# Side chains at the interface between a minibinder and a VapC toxin

Our target was a bacterial VapC family toxin from a type II toxin-antitoxin system.

Target sequence: MYLLDTNIWLWMVEEPQRLSAEIATIVKNADNYPFFLSAISVWEVAKKVSLGKLGLSIPVRDWLDKATQDQFIHILPLSVNVSLESTILPGTFHKDPADQIIVATARHHNLTILTADNLIRTYPHVKTISNQSHSSYIPGP

Starting binder sequence: MKMEKEFEKLLKELSKIKKEPVRYFGQFQLEFIFNEYMYDYRSGKMSEEEADKEFEEDAKELKKQVKKLLKR

Modelled complex:
Amino acid sequence: MYLLDTNIWLWMVEEPQRLSAEIATIVKNADNYPFFLSAISVWEVAKKVSLGKLGLSIPVRDWLDKATQDQFIHILPLSVNVSLESTILPGTFHKDPADQIIVATARHHNLTILTADNLIRTYPHVKTISNQSHSSYIPGP
Amino acid sequence: MKMEKEFEKLLKELSKIKKEPVRYFGQFQLEFIFNEYMYDYRSGKMSEEEADKEFEEDAKELKKQVKKLLKR
Repeated sequence: MYLLDTNIWLWMVEEPQRLSAEIATIVKNADNYPFFLSAISVWEVAKKVSLGKLGLSIPVRDWLDKATQDQFIHILPLSVNVSLESTILPGTFHKDPADQIIVATARHHNLTILTADNLIRTYPHVKTISNQSHSSYIPGP
Repeated sequence: MKMEKEFEKLLKELSKIKKEPVRYFGQFQLEFIFNEYMYDYRSGKMSEEEADKEFEEDAKELKKQVKKLLKR
């Protein structure tokens, strides 16, 4: 079962071409549904639209209603347990509250994060699948 | 493009599904694959023929998955 980070969720709805081939394959498979989403990601999209930092194809209320349909998205709350865990994550993790909440949500619910964020990808105490552009690295001679 | 005509046809077919969660899943998936291949065509990554073919293949798989979801 998968938790979407905010950008993966946004690209899944608005810009599917930005998803890696691996993540696009996961999204196209009905057996992987529903995907999970932190309530903080909903807030992040709404906030960025309100600040004029994010433009959506339709008005934000209609977009959110479409993008959070129960069959394909299950929203997980910022519960007491998740809130606490987000402040005491093991090891070293950066201070961004939204990322801390997303990681704590995934840990609490034993989910794998689909992520475009390198700091989440490299954090050793959560399962992730990274949105790498095609693995095109070819070692030199 | 053939994929544009196929998209509109399939969108109408999916709109008739009575189970709202399955209808929304199908519509979302159809928009996802359409936008993916339309972007690849417009950016020059795919020819028109390649985009039409890839869309048709993904649409066929989508129809199978929608049938499966309608059963349970």

Every structure and binding outcome here came from a computational prediction, and nothing was measured at the bench.

## 1. Phe32→Val/Asn35→Ile

We begin on the binder's second helix with Phe32→Val/Asn35→Ile, which greatly reduced predicted binding. Phe32 had nestled among the target's Met12, Pro16, Leu19, Ala24, Val27 and Lys28, while Asn35 had rested against Pro16. The mutant could not be placed reliably on the target. Valine was probably too small for that largely hydrophobic patch, although with two substitutions we cannot divide the blame.

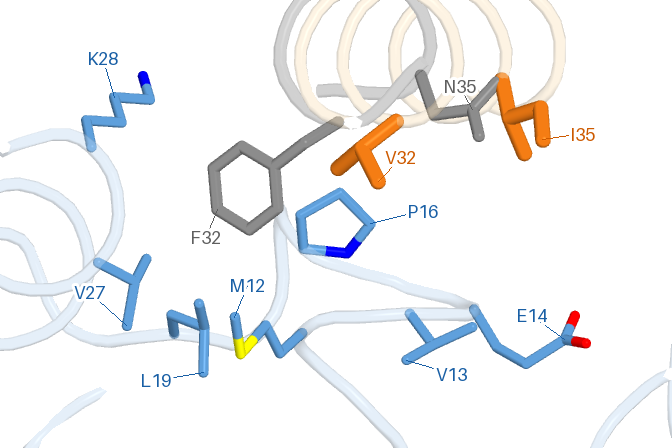
Phe32→Val/Asn35→Ile near the target's Met12, Pro16 and Val27, with old side chains gray, new ones orange and target residues blue. Here and below, any dashes link polar atoms that lie close in one sampled model; a bond that most other predictions lack is treated as absent in the text.

## 2. Asp58→Trp

On the third helix, Asp58→Trp gave a far poorer predicted binder than the starting design. The aspartate had formed a salt bridge with the target's Lys28, and with tryptophan no convincing complex emerged. Trading a complementary charge for a bulky neutral ring was a plausible cause.

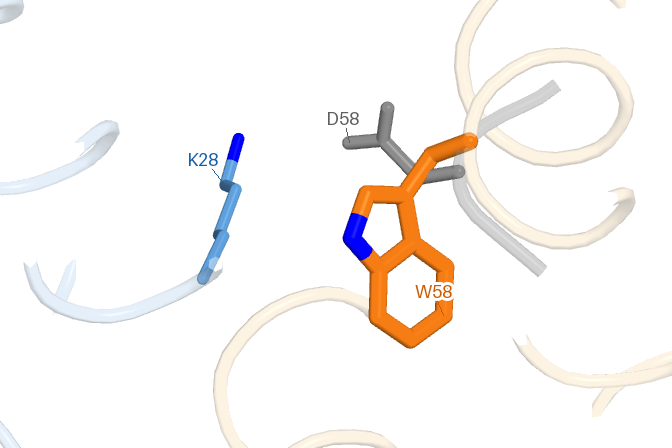
Asp58→Trp beside the target's Lys28, with the mutant overlaid on the earlier design's pose.

## 3. Phe28→Gln

Back on the second helix, Phe28→Gln was predicted to be severely damaging. The ring had lain against the target's Met12, Val13 and Phe72, all of them nonpolar, and the mutant had no dependable binding mode. A polar amide is costly to pull out of water, which may be why it suited this surface so poorly.

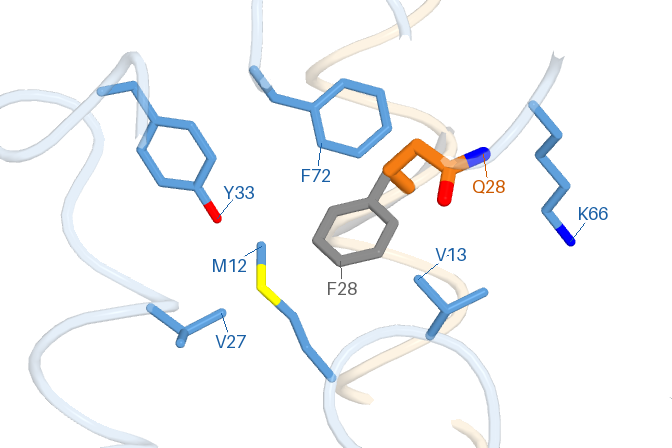
Phe28→Gln superimposed on the earlier pose, near the target's Met12, Val13 and Phe72.

## 4. Leu69→Asp

The predicted effect of Leu69→Asp, late in the third helix, was strongly negative. Leucine had only grazed the target's Ala30 and Gln71, so lost contacts hardly explain why the complex became uncertain. Perhaps the new charge was repelled by the target's Asp31, or aspartate destabilized the binder's helix.

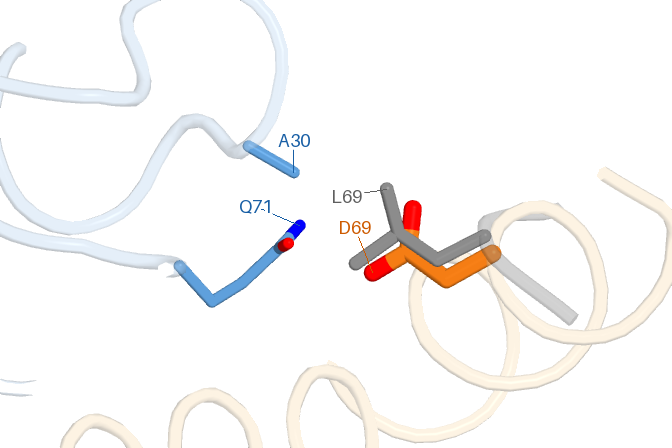
Leu69→Asp laid onto the earlier pose, with the target's Ala30 and Gln71.

## 5. Tyr24→Thr

With Tyr24→Thr, predicted affinity was much lower. In the starting design, this tyrosine on the second helix had leaned against the target's Gln69, whereas the mutant found no trustworthy position. Threonine is short, polar and a modest helix former, so it may have offered too little surface to replace the ring.

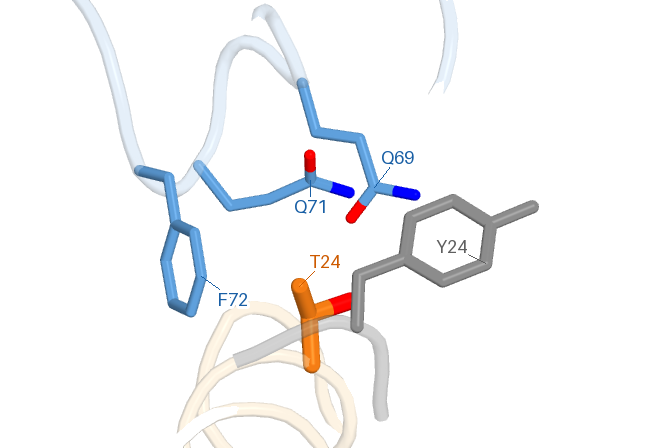
Tyr24→Thr with the target's Gln69, Gln71 and Phe72.

## 6. Pro21→Leu

Pro21→Leu, early in the second helix, sharply reduced predicted binding. Proline had touched the target's Gln71, but the mutant's placement was too doubtful to tell us what leucine did. Because proline restricts the backbone and often suits the beginning of a helix, its value may have lain in shaping the binder.

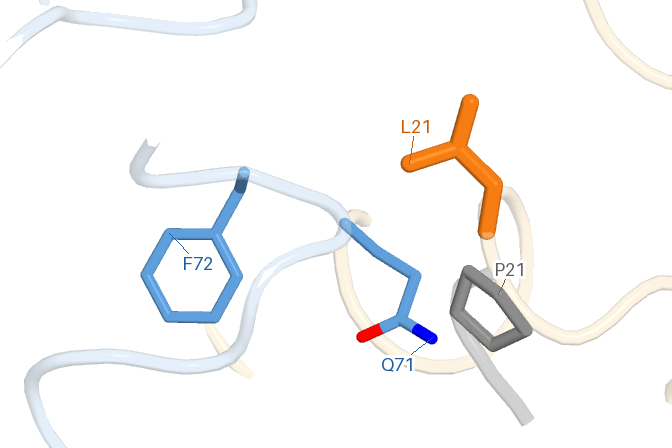
Pro21→Leu next to the target's Gln71 and Phe72.

## 7. Phe32→Met

Next came Phe32→Met, and it was a much poorer predicted binder. No reliable complex replaced the one in which the ring had sat among the target's Met12, Leu19, Val27 and their neighbours. Notice that methionine is itself hydrophobic and fairly large. The patch therefore seemed to need the flat, rigid shape of phenylalanine as well. The starting sequence remained the best design so far.

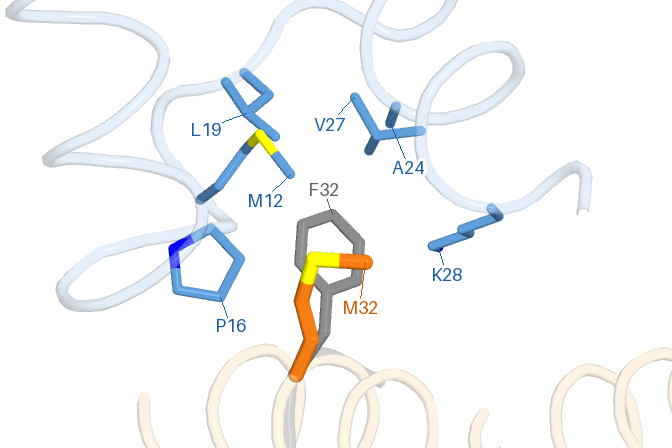
Phe32→Met amid the target's Met12, Pro16, Leu19, Ala24, Val27 and Lys28.

## 8. Lys68→Arg

Lys68→Arg, on the third helix, improved predicted binding. Arginine preserved the salt bridge that lysine had made with the target's Asp31, and the binder's terminal Arg72 now paired with that aspartate too. Meanwhile, the binder's Pro21 lost contact with the target's Gln71. Arginine's broad guanidinium group may have engaged the carboxylate with better geometry. This mutant became the best design so far, and Arg68 was carried forward.

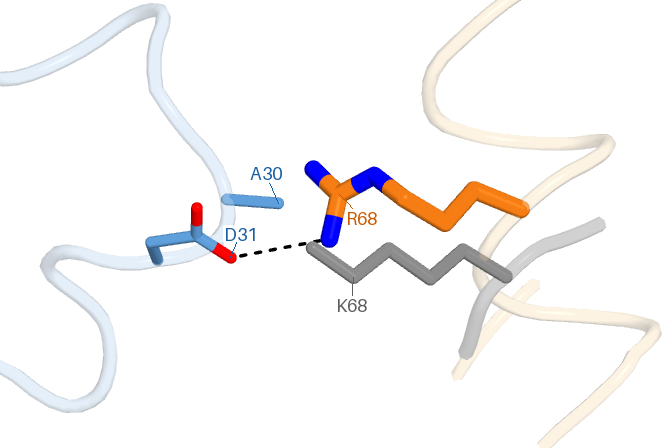
Lys68→Arg beside the target's Ala30 and Asp31.

## 9. Phe32→Tyr/Arg72→Gly

On that new background, Phe32→Tyr/Arg72→Gly was predicted to be highly damaging. Tyrosine added a hydroxyl to the ring that had occupied the target's hydrophobic patch, and glycine removed the side chain that had reached from the binder's tail to the target's Asp31. No credible bound arrangement remained. Burying a polar group, losing the salt bridge or both could have been responsible.

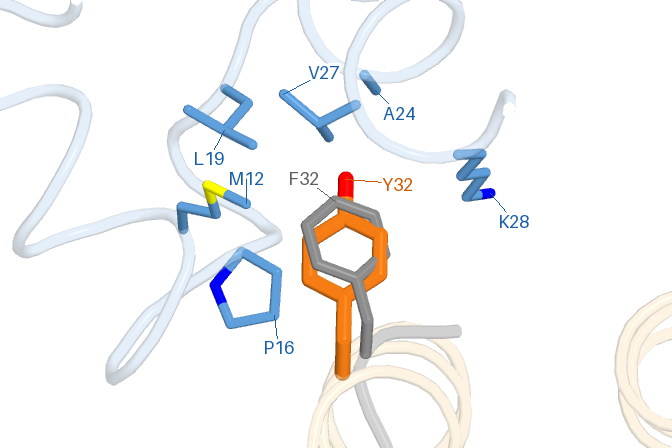
The Phe32→Tyr substitution among target residues including Met12, Leu19 and Val27.

## 10. Gln65→Ser

Predicted affinity was far lower after Gln65→Ser, on the third helix. Glutamine had hydrogen-bonded to the backbone of the target's Lys28 and Ala30 and rested against Ala30, which serine merely brushed. The binder's Arg72 also lost its salt bridge. Its Pro21, Tyr24 and Phe28 picked up contacts with the target's Gln71, Gln69 and Val13, respectively, but these did not compensate. Serine was most likely too short to reach the target's backbone.

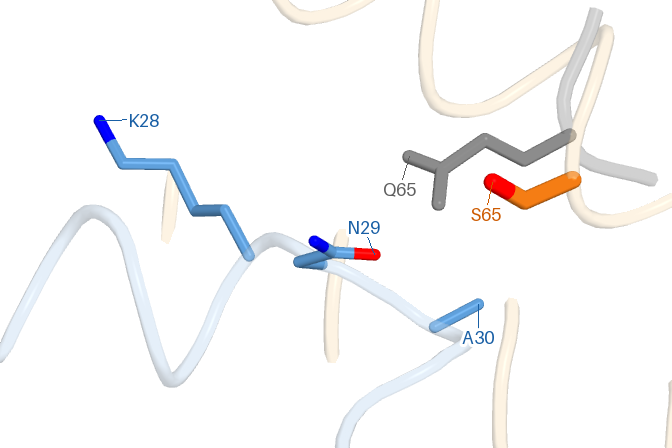
Gln65→Ser alongside the target's Lys28, Asn29 and Ala30.

## 11. Phe32→Lys

Phe32→Lys had a large negative effect on predicted binding. Where phenylalanine had covered the target's hydrophobic patch, lysine yielded no well-defined complex. It would have brought a positive charge into nonpolar surroundings, close to the target's own Lys28. Like the methionine mutant, this one suggested that a long, flexible chain could not stand in for the ring.

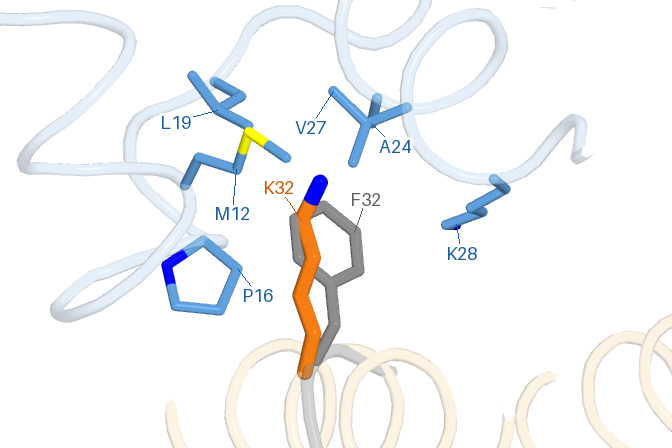
Phe32→Lys overlaid on the earlier pose, near the target's Met12, Leu19, Val27 and Lys28.

## 12. Tyr24→His/Asn35→Lys

Two substitutions on the second helix, Tyr24→His/Asn35→Lys, together made a better predicted binder. Tyr24 had by then been lying against the target's Gln71 and Phe72, and histidine stayed against Gln71 while adding a hydrogen bond to it. Lys35 kept asparagine's contact with the target's Pro16 and gained a hydrogen bond to the backbone of Val13.

There were possible costs, since Lys35 sat near the like-charged Lys66 of the target, and the binder's Glu36 came away from Pro16. Either new hydrogen bond may have helped, but we cannot credit one substitution alone. Both joined Arg68 in the best design so far.

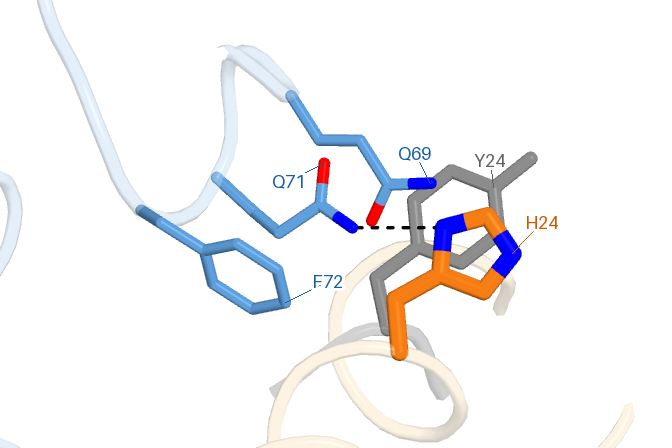
The Tyr24→His substitution with the target's Gln69, Gln71 and Phe72.

## 13. Tyr39→Phe

Further along the second helix, Tyr39→Phe left predicted binding essentially unchanged. Both rings rested on the target's Gln17, so the hydroxyl apparently contributed little. The best design so far kept its tyrosine.

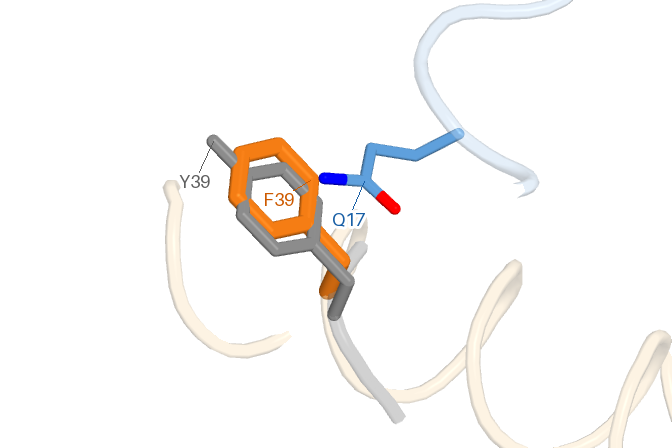
Tyr39→Phe beside the target's Gln17.

## 14. Phe28→Tyr/Lys35→Asp

For Phe28→Tyr/Lys35→Asp, predicted affinity was drastically lower. Phe28 had been in contact with the target's Met12 and Phe72, and Lys35 with its Val13 and Pro16, but the mutant could not be positioned with any assurance. The added hydroxyl may have been unwelcome on a nonpolar surface, and aspartate could not donate the hydrogen bond that lysine had. Their separate effects remained unknown.

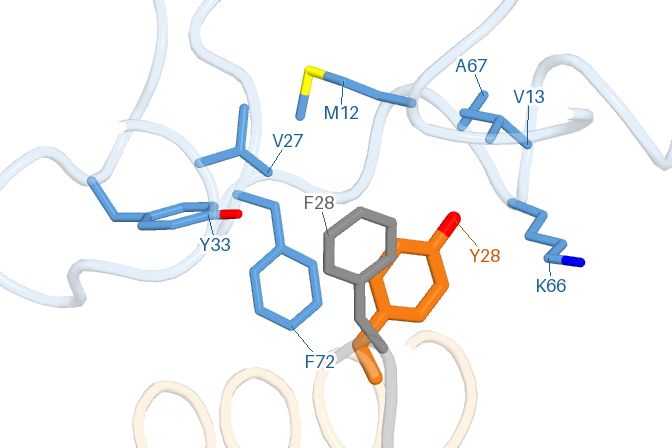
The Phe28→Tyr substitution surrounded by target residues including Met12, Val13, Tyr33 and Phe72.

## 15. His24→Ile/Tyr39→Thr

His24→Ile/Tyr39→Thr was predicted to be tolerated, coming out about level with the best design so far. Isoleucine gave up histidine's hydrogen bond but fitted against the target's Gln71 and Phe72, and threonine still reached its Gln17. The binder's Glu36 and Asp58 also gained packing against the target's Pro16 and Lys28, respectively. Packing may thus have offset the missing bond. Neither substitution was kept.

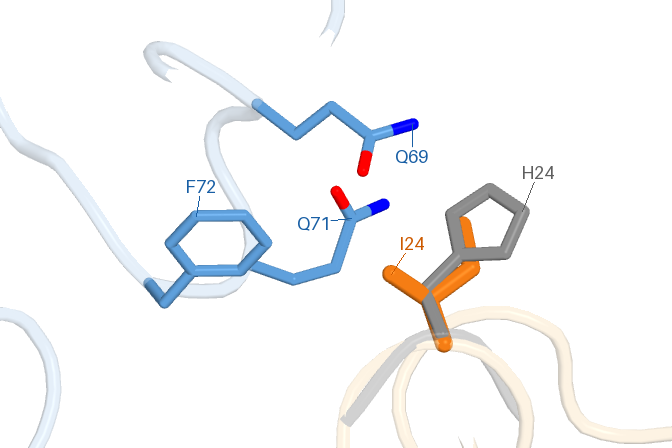
The His24→Ile substitution near the target's Gln69, Gln71 and Phe72.

## 16. His24→Pro/Asp58→Glu

Predicted binding was reduced by His24→Pro/Asp58→Glu. Proline touched the target's Phe72 but lost the hydrogen bond to Gln71, while glutamate retained the salt bridge to the target's Lys28 and lay against it. The binder's Gln29 and Tyr37 both let go of that lysine, although its Pro21 and Leu69 gained contacts elsewhere. Proline may have strained the helix, or the longer acid may have disturbed the arrangement around Lys28.

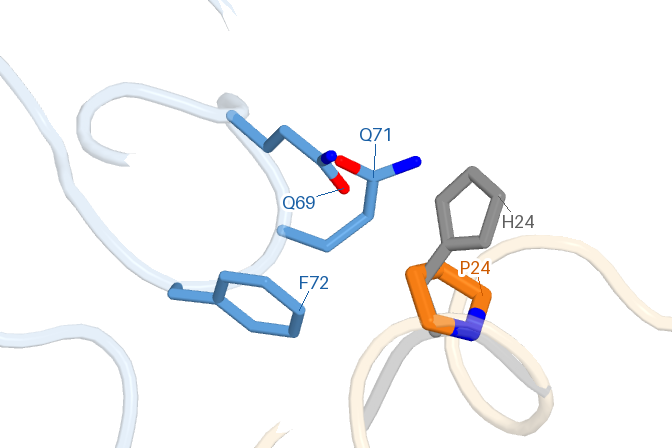
The His24→Pro substitution alongside the target's Gln69, Gln71 and Phe72.

## 17. Gln29→Ile

In the middle of the second helix, Gln29→Ile was predicted to be advantageous. Glutamine had hydrogen-bonded to the target's Tyr33 and Val27 backbone, and had touched Lys28. Isoleucine surrendered those bonds and settled against Val27 and Lys28. Nearby, the binder's Leu69 took over from Gln65 in packing against the target's Ala30.

Why would losing hydrogen bonds help? They must repay the cost of stripping water from polar groups, so nonpolar contact may have been the better bargain here. Ile29 entered the best design so far.

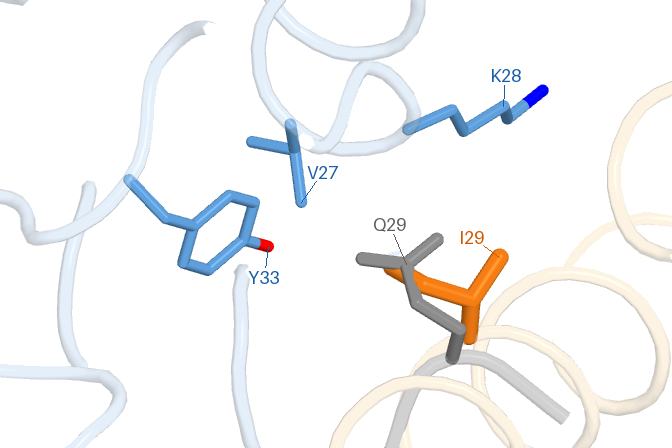
Gln29→Ile with the target's Val27, Lys28 and Tyr33.

## 18. Leu69→Tyr

The predicted effect of Leu69→Tyr, on the third helix, was negative. Leucine had been resting on the target's Ala30, whereas tyrosine made no lasting contact with the target, and the binder's His24 lost its packing against the target's Phe72. The larger ring may not have fitted where leucine did, and Leu69 stayed.

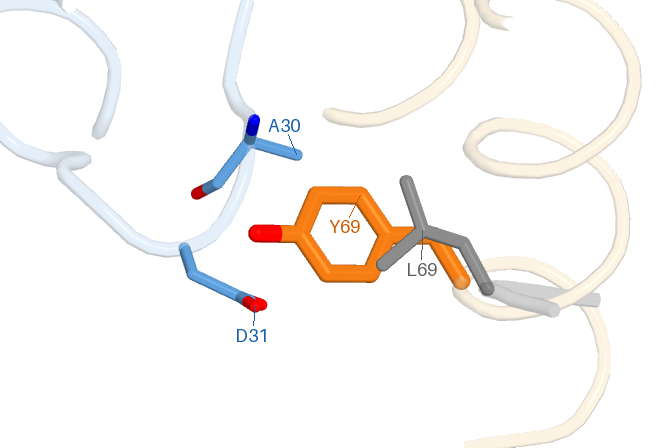
Leu69→Tyr near the target's Ala30 and Asp31.

## What this target wanted from a binder

The best design overall was mutant 17, which carried Tyr24→His/Gln29→Ile/Asn35→Lys/Lys68→Arg. It was a far better predicted binder than the starting design, and its interface was modelled with confidence.

Final binder sequence: MKMEKEFEKLLKELSKIKKEPVRHFGQFILEFIFKEYMYDYRSGKMSEEEADKEFEEDAKELKKQVKRLLKR

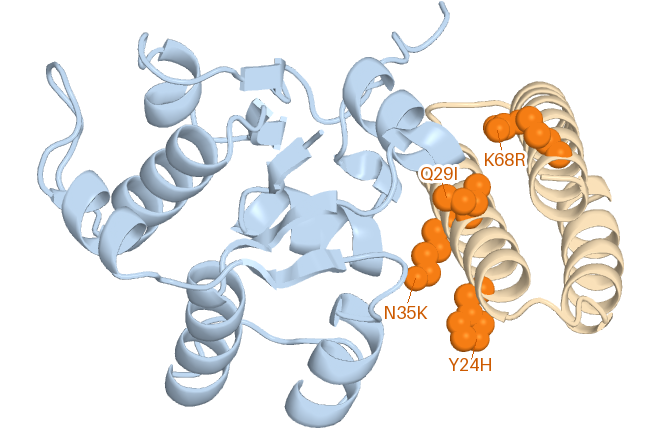
The whole final complex, with the target pale blue, the binder pale orange and side chains that differ from the start shown as orange spheres.

So what should we take away? The predictions favored a hydrophobic centre on the binder's second helix, with Phe32 in the patch around the target's Leu19 and Val27, Phe28 against its Met12 and Phe72, and Ile29 against its Val27 and Lys28. The binder's Phe25 also contacted the target, but was never varied.

Around that centre, they favored polar side chains with suitable reach and charge. On the third helix, that meant Asp58 for the target's Lys28, Gln65 for the nearby target backbone, and Arg68 for the target's Asp31. On the second, His24 and Lys35 were favored as a pair, each making a hydrogen bond. Binder position 39 was forgiving, and position 24 accepted isoleucine when Thr39 accompanied it.

The predictions argued against replacing Phe28 or Phe32, shortening Gln65 to serine, or trading Asp58 for a bulky neutral residue. They also disfavored threonine, and possibly proline, at binder position 24. Even the binder's Pro21 and Leu69, whose contacts looked minor, were better kept than exchanged for any of the residues tried.